Editing a minibinder against an Enterococcus DeoR-type helix-turn-helix protein

The target was an HTH deoR-type domain-containing protein from Enterococcus, and the sequence used may be just one domain of it.

Target sequence: MKVVIGGRIGMIENYIEKEIMRQVKLTEYLYECKKLVISDVAKRLDVSFNTIKRDFDRLVFQLEDYIVSYEITKTHMTVWFDTIYTRYDLIKQIYSYSKF

The site was mostly helical, with a nonpolar patch and several charged side chains. Facing it was a minibinder of 69 residues.

Starting binder sequence: SEEEVLEIDNLVHDSVHRLIREPTLESLKVADKVISRYRAGGYSQEVKNDLKELVEIYEFLKEVVEAAQ

Here is the predicted structure of the unmutated complex.
């Protein structure tokens, strides 16, 4: 087995790390604020509207068992988390689902 | 349409992530079909910018898998 050292392997690891951290940040924003303006989140996270929509879709899928209900409109996204779970419970689930 | 964009975005995302986890000929065949559909679809520059890194990763892993054959 060859050991591969180079920027291209680092490119993959960096992409995955960025994606996971974005999911964590979005989850934290929704946990604290419940309702978010999509354009504000896209600006804060420095990604497109479409990327935030994809991230939300994946978040609600990953956290299905932790969410009572959710809503997304053209301008806002809202998640009602089950109150028995802590922020750390949600973040642990994100990391376990996003296993490298 | 928005539905078509979300669909291709998810397909590209999922097929390239599978290729990352399992760099096999089977995973490459799935990714090849998805990337071919994506390239043929005439999507906007915004969509292309969103998927640029995933396509770059696909191109790299395609080289790796093909070289191993």

Helix 1 of the binder met target I12, E19, K53, R54 and R58. Helix 3 lay against target R8, I9, I12 and Y15 and also reached target K18 and S48. All structures here were modeled rather than measured, so read every effect on binding as a prediction. Each mutant was made from, and compared with, the best design up to that point, called the reference.

1. The edit I57Y modified helix 3 of the binder, and its predicted affinity for the target fell sharply. Binder I57 had rested against target I12 and Y15. Tyrosine is larger and ends in a polar hydroxyl, so it may have fitted poorly in a space that suited a compact, nonpolar side chain. The mutant could not be placed reliably on the target, which left that explanation unconfirmed. The starting design remained the reference.

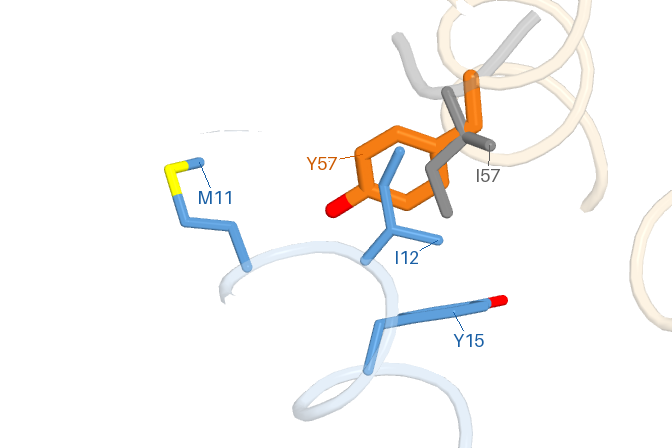
Binder edit I57Y is shown with target M11, I12 and Y15, with the old side chain in gray, the new one in orange and target residues in blue. In every panel, a dashed line is a polar contact in that particular model; the text goes by what most predictions agree on, which may be fewer bonds.

2. Compared with the reference, the binder carrying D9W/I20Y showed a large loss of predicted affinity. On helix 1, binder D9 had formed a salt bridge with target R54, and binder I20 had touched target I12. The edits removed a charge and introduced bulky rings, and no dependable model of the complex emerged. Crowding at either position was plausible, but the effects could not be separated. Neither edit was kept.

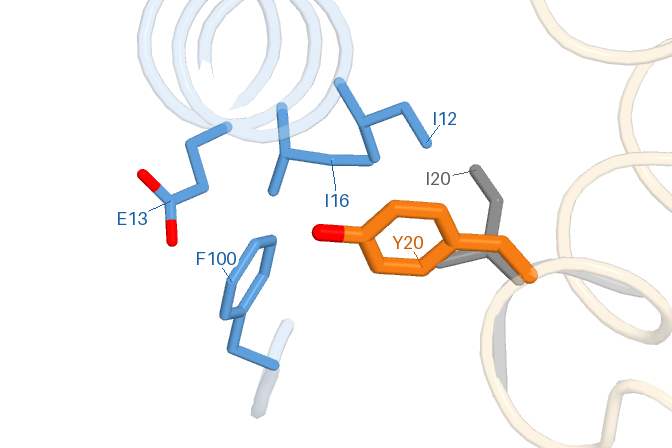
Binder edit I20Y is laid onto the earlier design's pose, near target I12, E13, I16 and F100.

3. Against the reference, the E53Q mutant roughly tied on predicted affinity. Binder E53, on helix 3, had leaned on target Y15 and paired with the positive charge of target K18. Glutamine, similar in shape but neutral, kept the tyrosine contact and gave up the salt bridge. That bridge apparently contributed little, as often happens when water competes for the charges. E53 stayed.

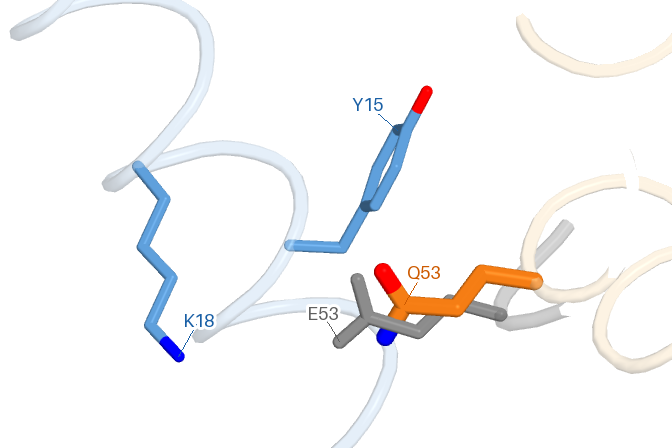
Binder edit E53Q is shown with target Y15 and K18.

4. With D9M, the binder was predicted to hold the target more firmly. The aspartate on helix 1 had both touched target R54 and paired with its charge. Methionine lost the pairing but still lay against R54, and it also reached target N50. Arginine has a hydrocarbon stem beneath its charged tip, and a flexible, nonpolar side chain may have covered such surface well enough to outweigh the salt bridge. The D9M mutant became the reference.

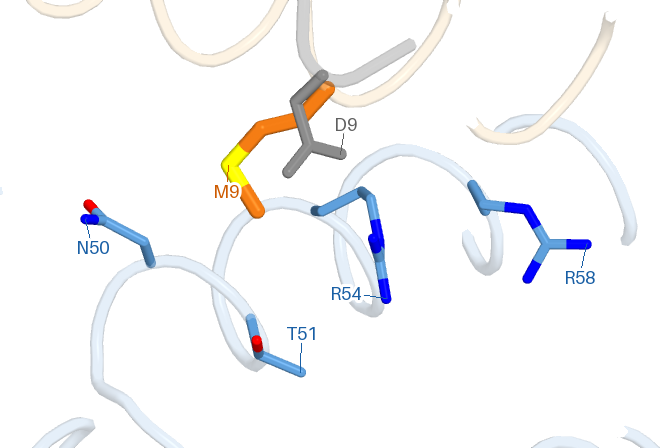
Binder edit D9M is shown among target N50, T51, R54 and R58.

5. In the D50Y/L54F mutant, the binder's modeled hold on the target was much weaker. On helix 3, binder D50 had made hydrogen bonds to target S48 and T51, while binder L54 had sat against target Y15. Aspartate is a compact acceptor for serine and threonine hydroxyls, a role that tyrosine might fill poorly, and phenylalanine might have crowded Y15. Without a trustworthy placement of the mutant, neither idea could be checked. Both edits were dropped.

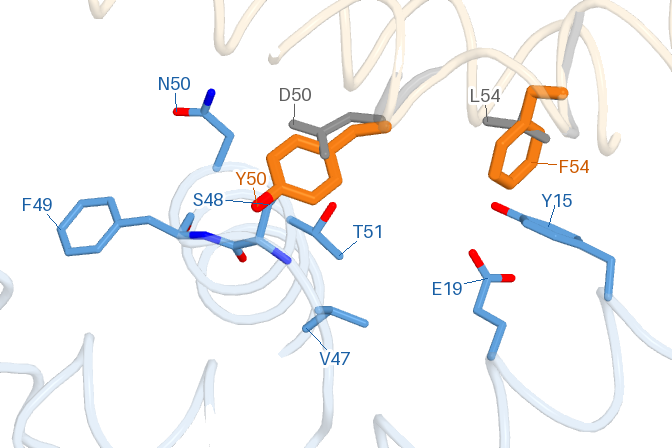
Binder edits D50Y/L54F are superimposed on the earlier design's pose, with target residues including Y15, S48 and T51.

6. Relative to the reference, Q45E/L54E made the design a far better binder in the prediction. Both edits lay on helix 3, where binder position 45 had no lasting contact with the target before or after. Binder E54 preserved the leucine's contact with target Y15, and added a hydrogen bond to it and a salt bridge to target R54. Glutamate seemed suited to this spot because its stem can lie against a ring while its carboxylate engages polar groups. Elsewhere, the backbone of binder M9 gained a hydrogen bond to target R54, binder H17 began touching and hydrogen bonding to target Y15, and binder I20 parted from target F100. The contacts pointed toward L54E, although a contribution from Q45E could not be excluded. Both were carried forward with D9M.

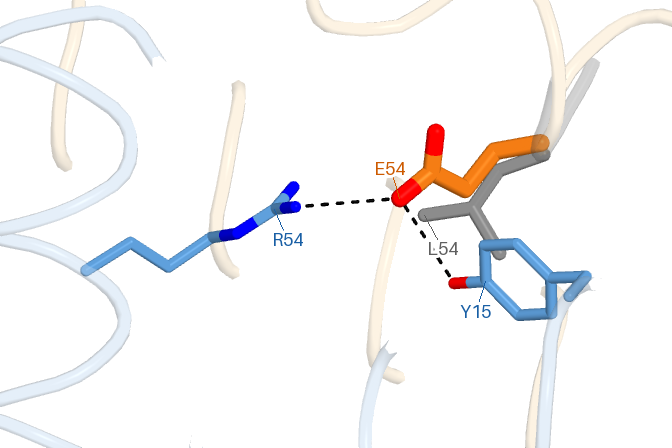
Binder edit L54E is shown with target Y15 and R54.

7. The edit F60P altered helix 3, and the binder's computed affinity fell. The ring of binder F60 had covered target R8, I9 and I12. Proline touched target I5 and R8 instead, and binder I57 lost contact with target M11. Proline also lacks the backbone hydrogen that a helix uses for bonding, so the cost may have come from disturbing the helix as well as from any lost surface. The reference kept F60.

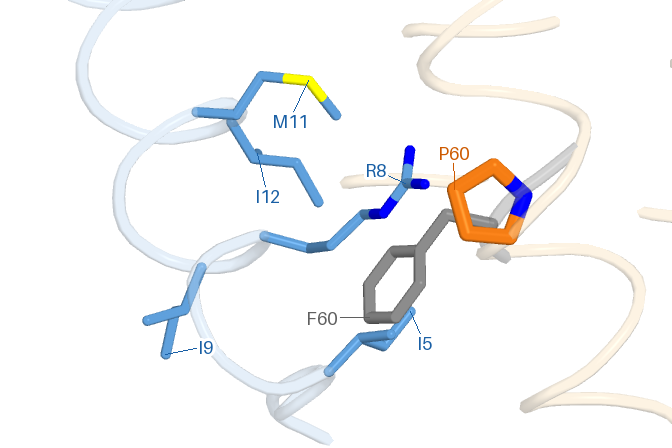
Binder edit F60P is shown beside target I5, R8, I9, M11 and I12.

8. In comparison to the reference, the binder carrying L61I showed essentially no change in predicted affinity. Leucine and isoleucine at this helix 3 position both met target I12, suggesting that either branching pattern could supply the nonpolar contact. Binder I57 again slipped away from target M11, this time without evident cost. The edit was not adopted.

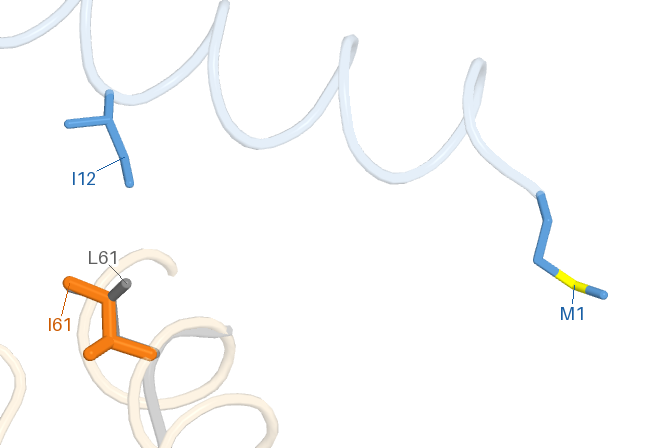
Binder edit L61I is shown with target M1 and I12.

9. Set against the reference, the E54S mutant lost heavily on predicted affinity. Serine on helix 3 still touched target Y15 and hydrogen bonded to it, but, being short and neutral, it made no salt bridge to target R54. Binder H17 also lost its hydrogen bond to target Y15, while binder I20 regained target F100. This single edit showed the value of binder E54 in the models, probably through its charge pairing and its support of the bonds around Y15. E54 was retained.

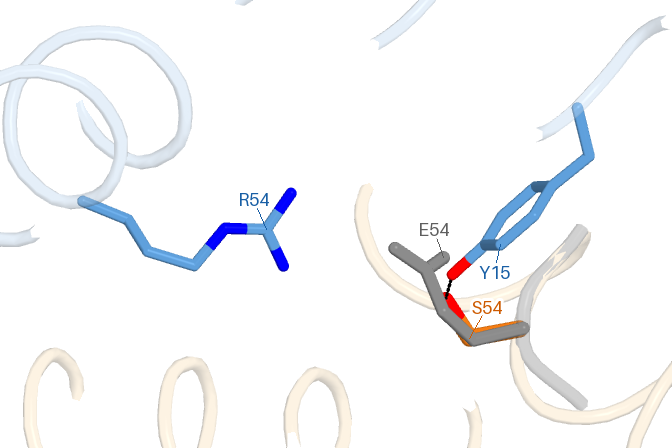
Binder edit E54S is shown beside target Y15 and R54.

10. With E2I/R21L, the binder was expected to hold the target much less firmly. On helix 1, binder E2 had paired with target K53, and binder R21 had lain against target F100. Both edits replaced charged side chains with nonpolar ones, and the resulting binding arrangement was too uncertain to interpret. The contacts therefore could not explain the size of the loss or assign it to either edit. The reference stood.

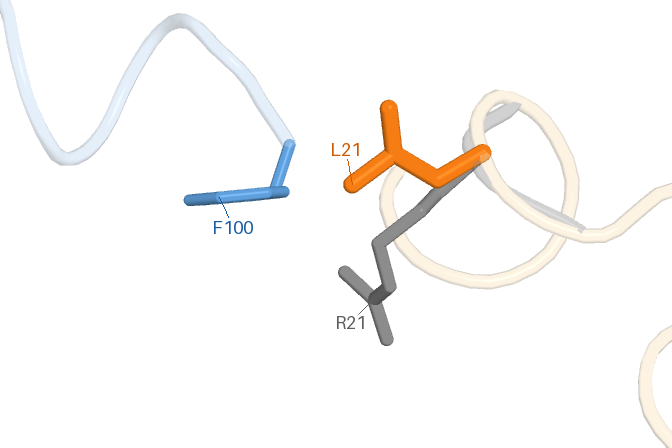
Binder edit R21L is overlaid on the earlier design's pose, next to target F100.

11. In the I57M mutant, the binder's predicted hold on the target was weaker. Methionine on helix 3 met target M11, I12 and Y15, just as isoleucine had, and binder L6 even gained a contact with target D57. The contacts alone did not account for the decline. One possibility was that the stiffer, branched isoleucine fitted this patch more snugly and gave up less freedom on binding. Binder I57 stayed.

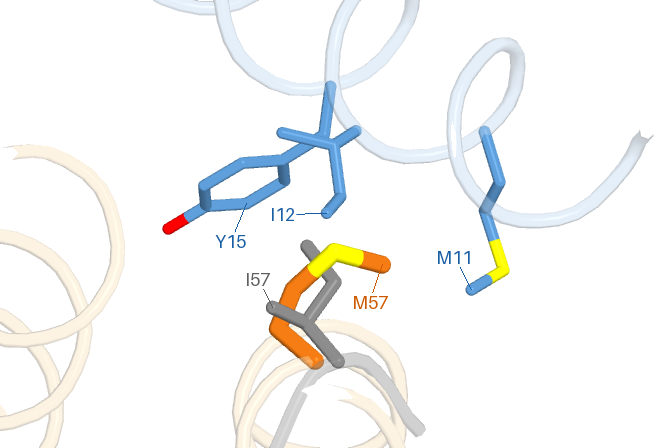
Binder edit I57M is shown with target M11, I12 and Y15.

12. Relative to the reference, M9E/H17F made the design a far poorer predicted binder. On helix 1, binder E9 formed a salt bridge to target R54 but lost methionine's close fit against target N50 and R54, along with the backbone hydrogen bond. Binder F17 touched target Y15, I16, E19 and F100, but could not make histidine's hydrogen bonds to Y15 and E19. Binder I20 picked up target I16 and F100, and binder E54 ended up near the like charge of target E19. The added nonpolar contact apparently failed to offset the lost interactions and possible repulsion, though each edit's share was unknown. Both were discarded.

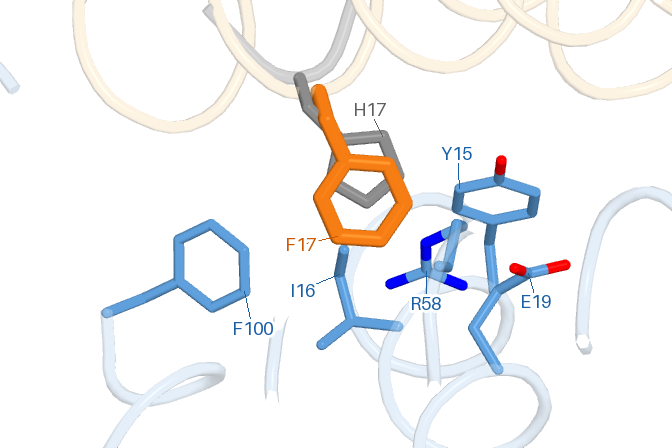
Binder edit H17F is shown among target Y15, I16, E19, R58 and F100.

13. Against the reference, the F60V mutant came out about even on computed affinity. Valine on helix 3 kept the contact with target R8 but fell short of target I9 and I12. Binder V64 gained target I5, perhaps compensating, and binder I57 lost target M11. A large ring thus seemed dispensable at binder position 60, which made helix disruption the likelier reason for the earlier proline result. F60 remained in the reference.

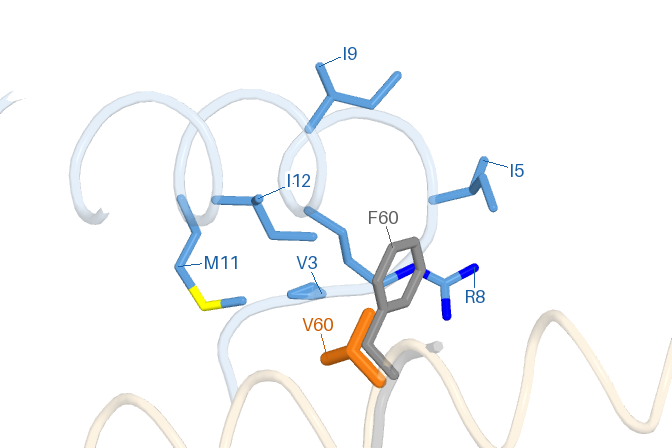
Binder edit F60V is shown with target residues including I5, R8, I9 and I12.

14. With E46Q, the binder was modeled as holding the target about as firmly as before. Glutamate and glutamine at this helix 3 position each only grazed target S48 and N50. With so little contact, the charge presumably had little to contribute. The edit was not carried forward.

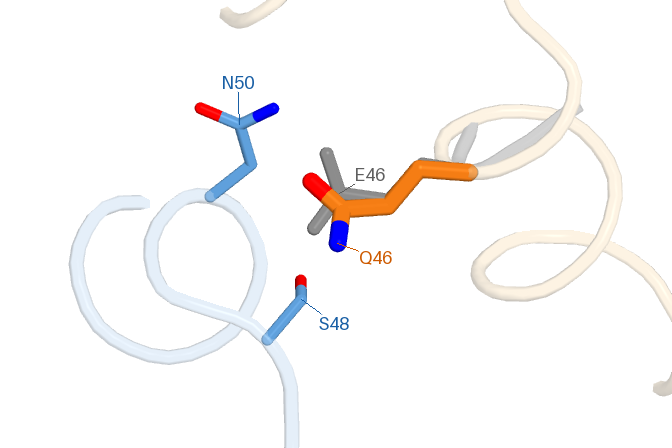
Binder edit E46Q is shown near target S48 and N50.

15. In the E2D mutant, the binder's predicted hold on the target was practically unchanged. Aspartate kept the negative charge at the start of helix 1 but was one carbon shorter, and the salt bridge to target K53 dwindled to a glancing contact. That particular pairing appeared to be optional. The reference kept E2.

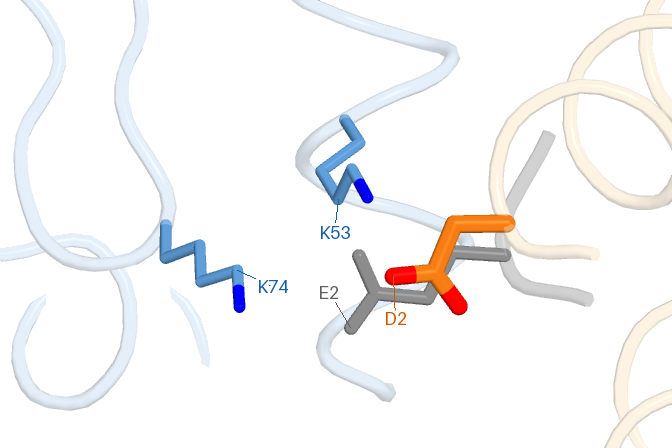
Binder edit E2D is shown with target K53 and K74.

16. Relative to the reference, E53V/E54S was predicted to make the design a much poorer binder. On helix 3, binder V53 still touched target Y15 but could not pair with target K18. Binder S54 kept only a hydrogen bond to target Y15, with no bridge to target R54. The binder shifted on the target: its M9 lost the backbone bond to target R54, its H13 no longer pressed against target E19, and its H17 lost the hydrogen bond to target Y15. E54S alone had been very costly and could have explained this result, leaving the effect of valine unclear. Neither edit was kept.

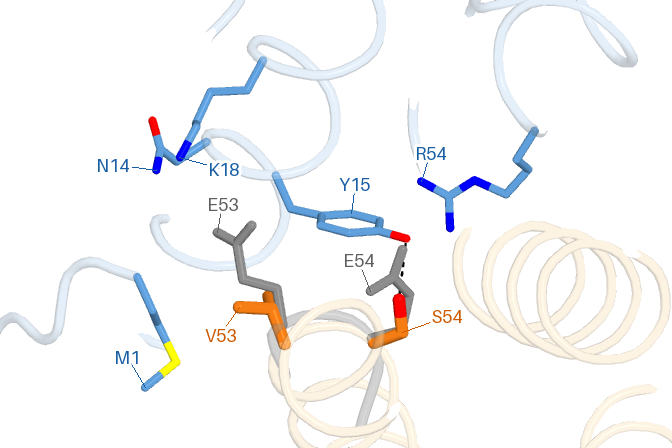
Binder edits E53V/E54S are shown with target residues including Y15, K18 and R54.

The best design overall was the sixth mutant, which carried D9M/Q45E/L54E. Its predicted binding was far better than that of the starting design, and its interface was modeled with confidence.

Final binder sequence: SEEEVLEIMNLVHDSVHRLIREPTLESLKVADKVISRYRAGGYSEEVKNDLKEEVEIYEFLKEVVEAAQ

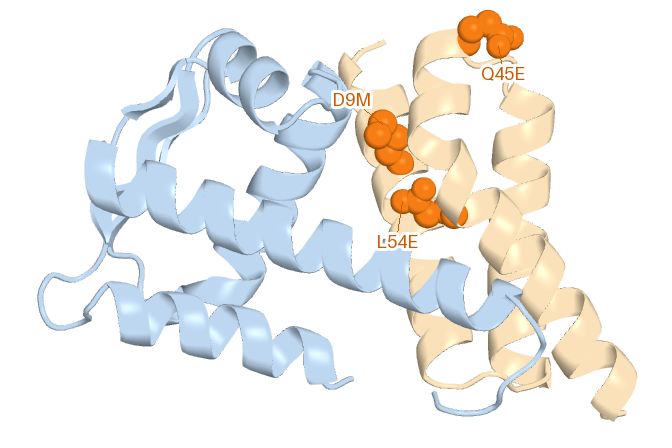
The whole final complex is shown with the target in pale blue, the binder in pale orange and the side chains changed by D9M/Q45E/L54E as orange spheres.

For this target, the predictions favored a binder whose helices 1 and 3 both engaged target Y15 and R54. The clearest preference was for glutamate at binder position 54, long enough to reach both residues and charged to pair with the arginine. Binder position 9 did better with a flexible, nonpolar methionine than with aspartate, and binder position 57 preferred compact isoleucine against target M11, I12 and Y15. The favored interface also kept hydrogen bonds from binder H13 to target E19 and R58, from binder H17 to target Y15 and E19, and from binder D50 to target S48, although none of those positions was edited alone. Binder positions 60 and 61 tolerated valine and isoleucine respectively, while the salt bridges of binder E2 and E53 and the charge of binder E46 mattered little.

In the binder, the predictions argued against serine at 54, tyrosine or methionine at 57, and proline at 60. They also disfavored D9W/I20Y, D50Y/L54F, M9E/H17F and E2I/R21L, each judged only as a pair. Every mutant that introduced a phenylalanine, tyrosine or tryptophan fared far worse, suggesting that this site rewarded matched reach and polarity more than added bulk.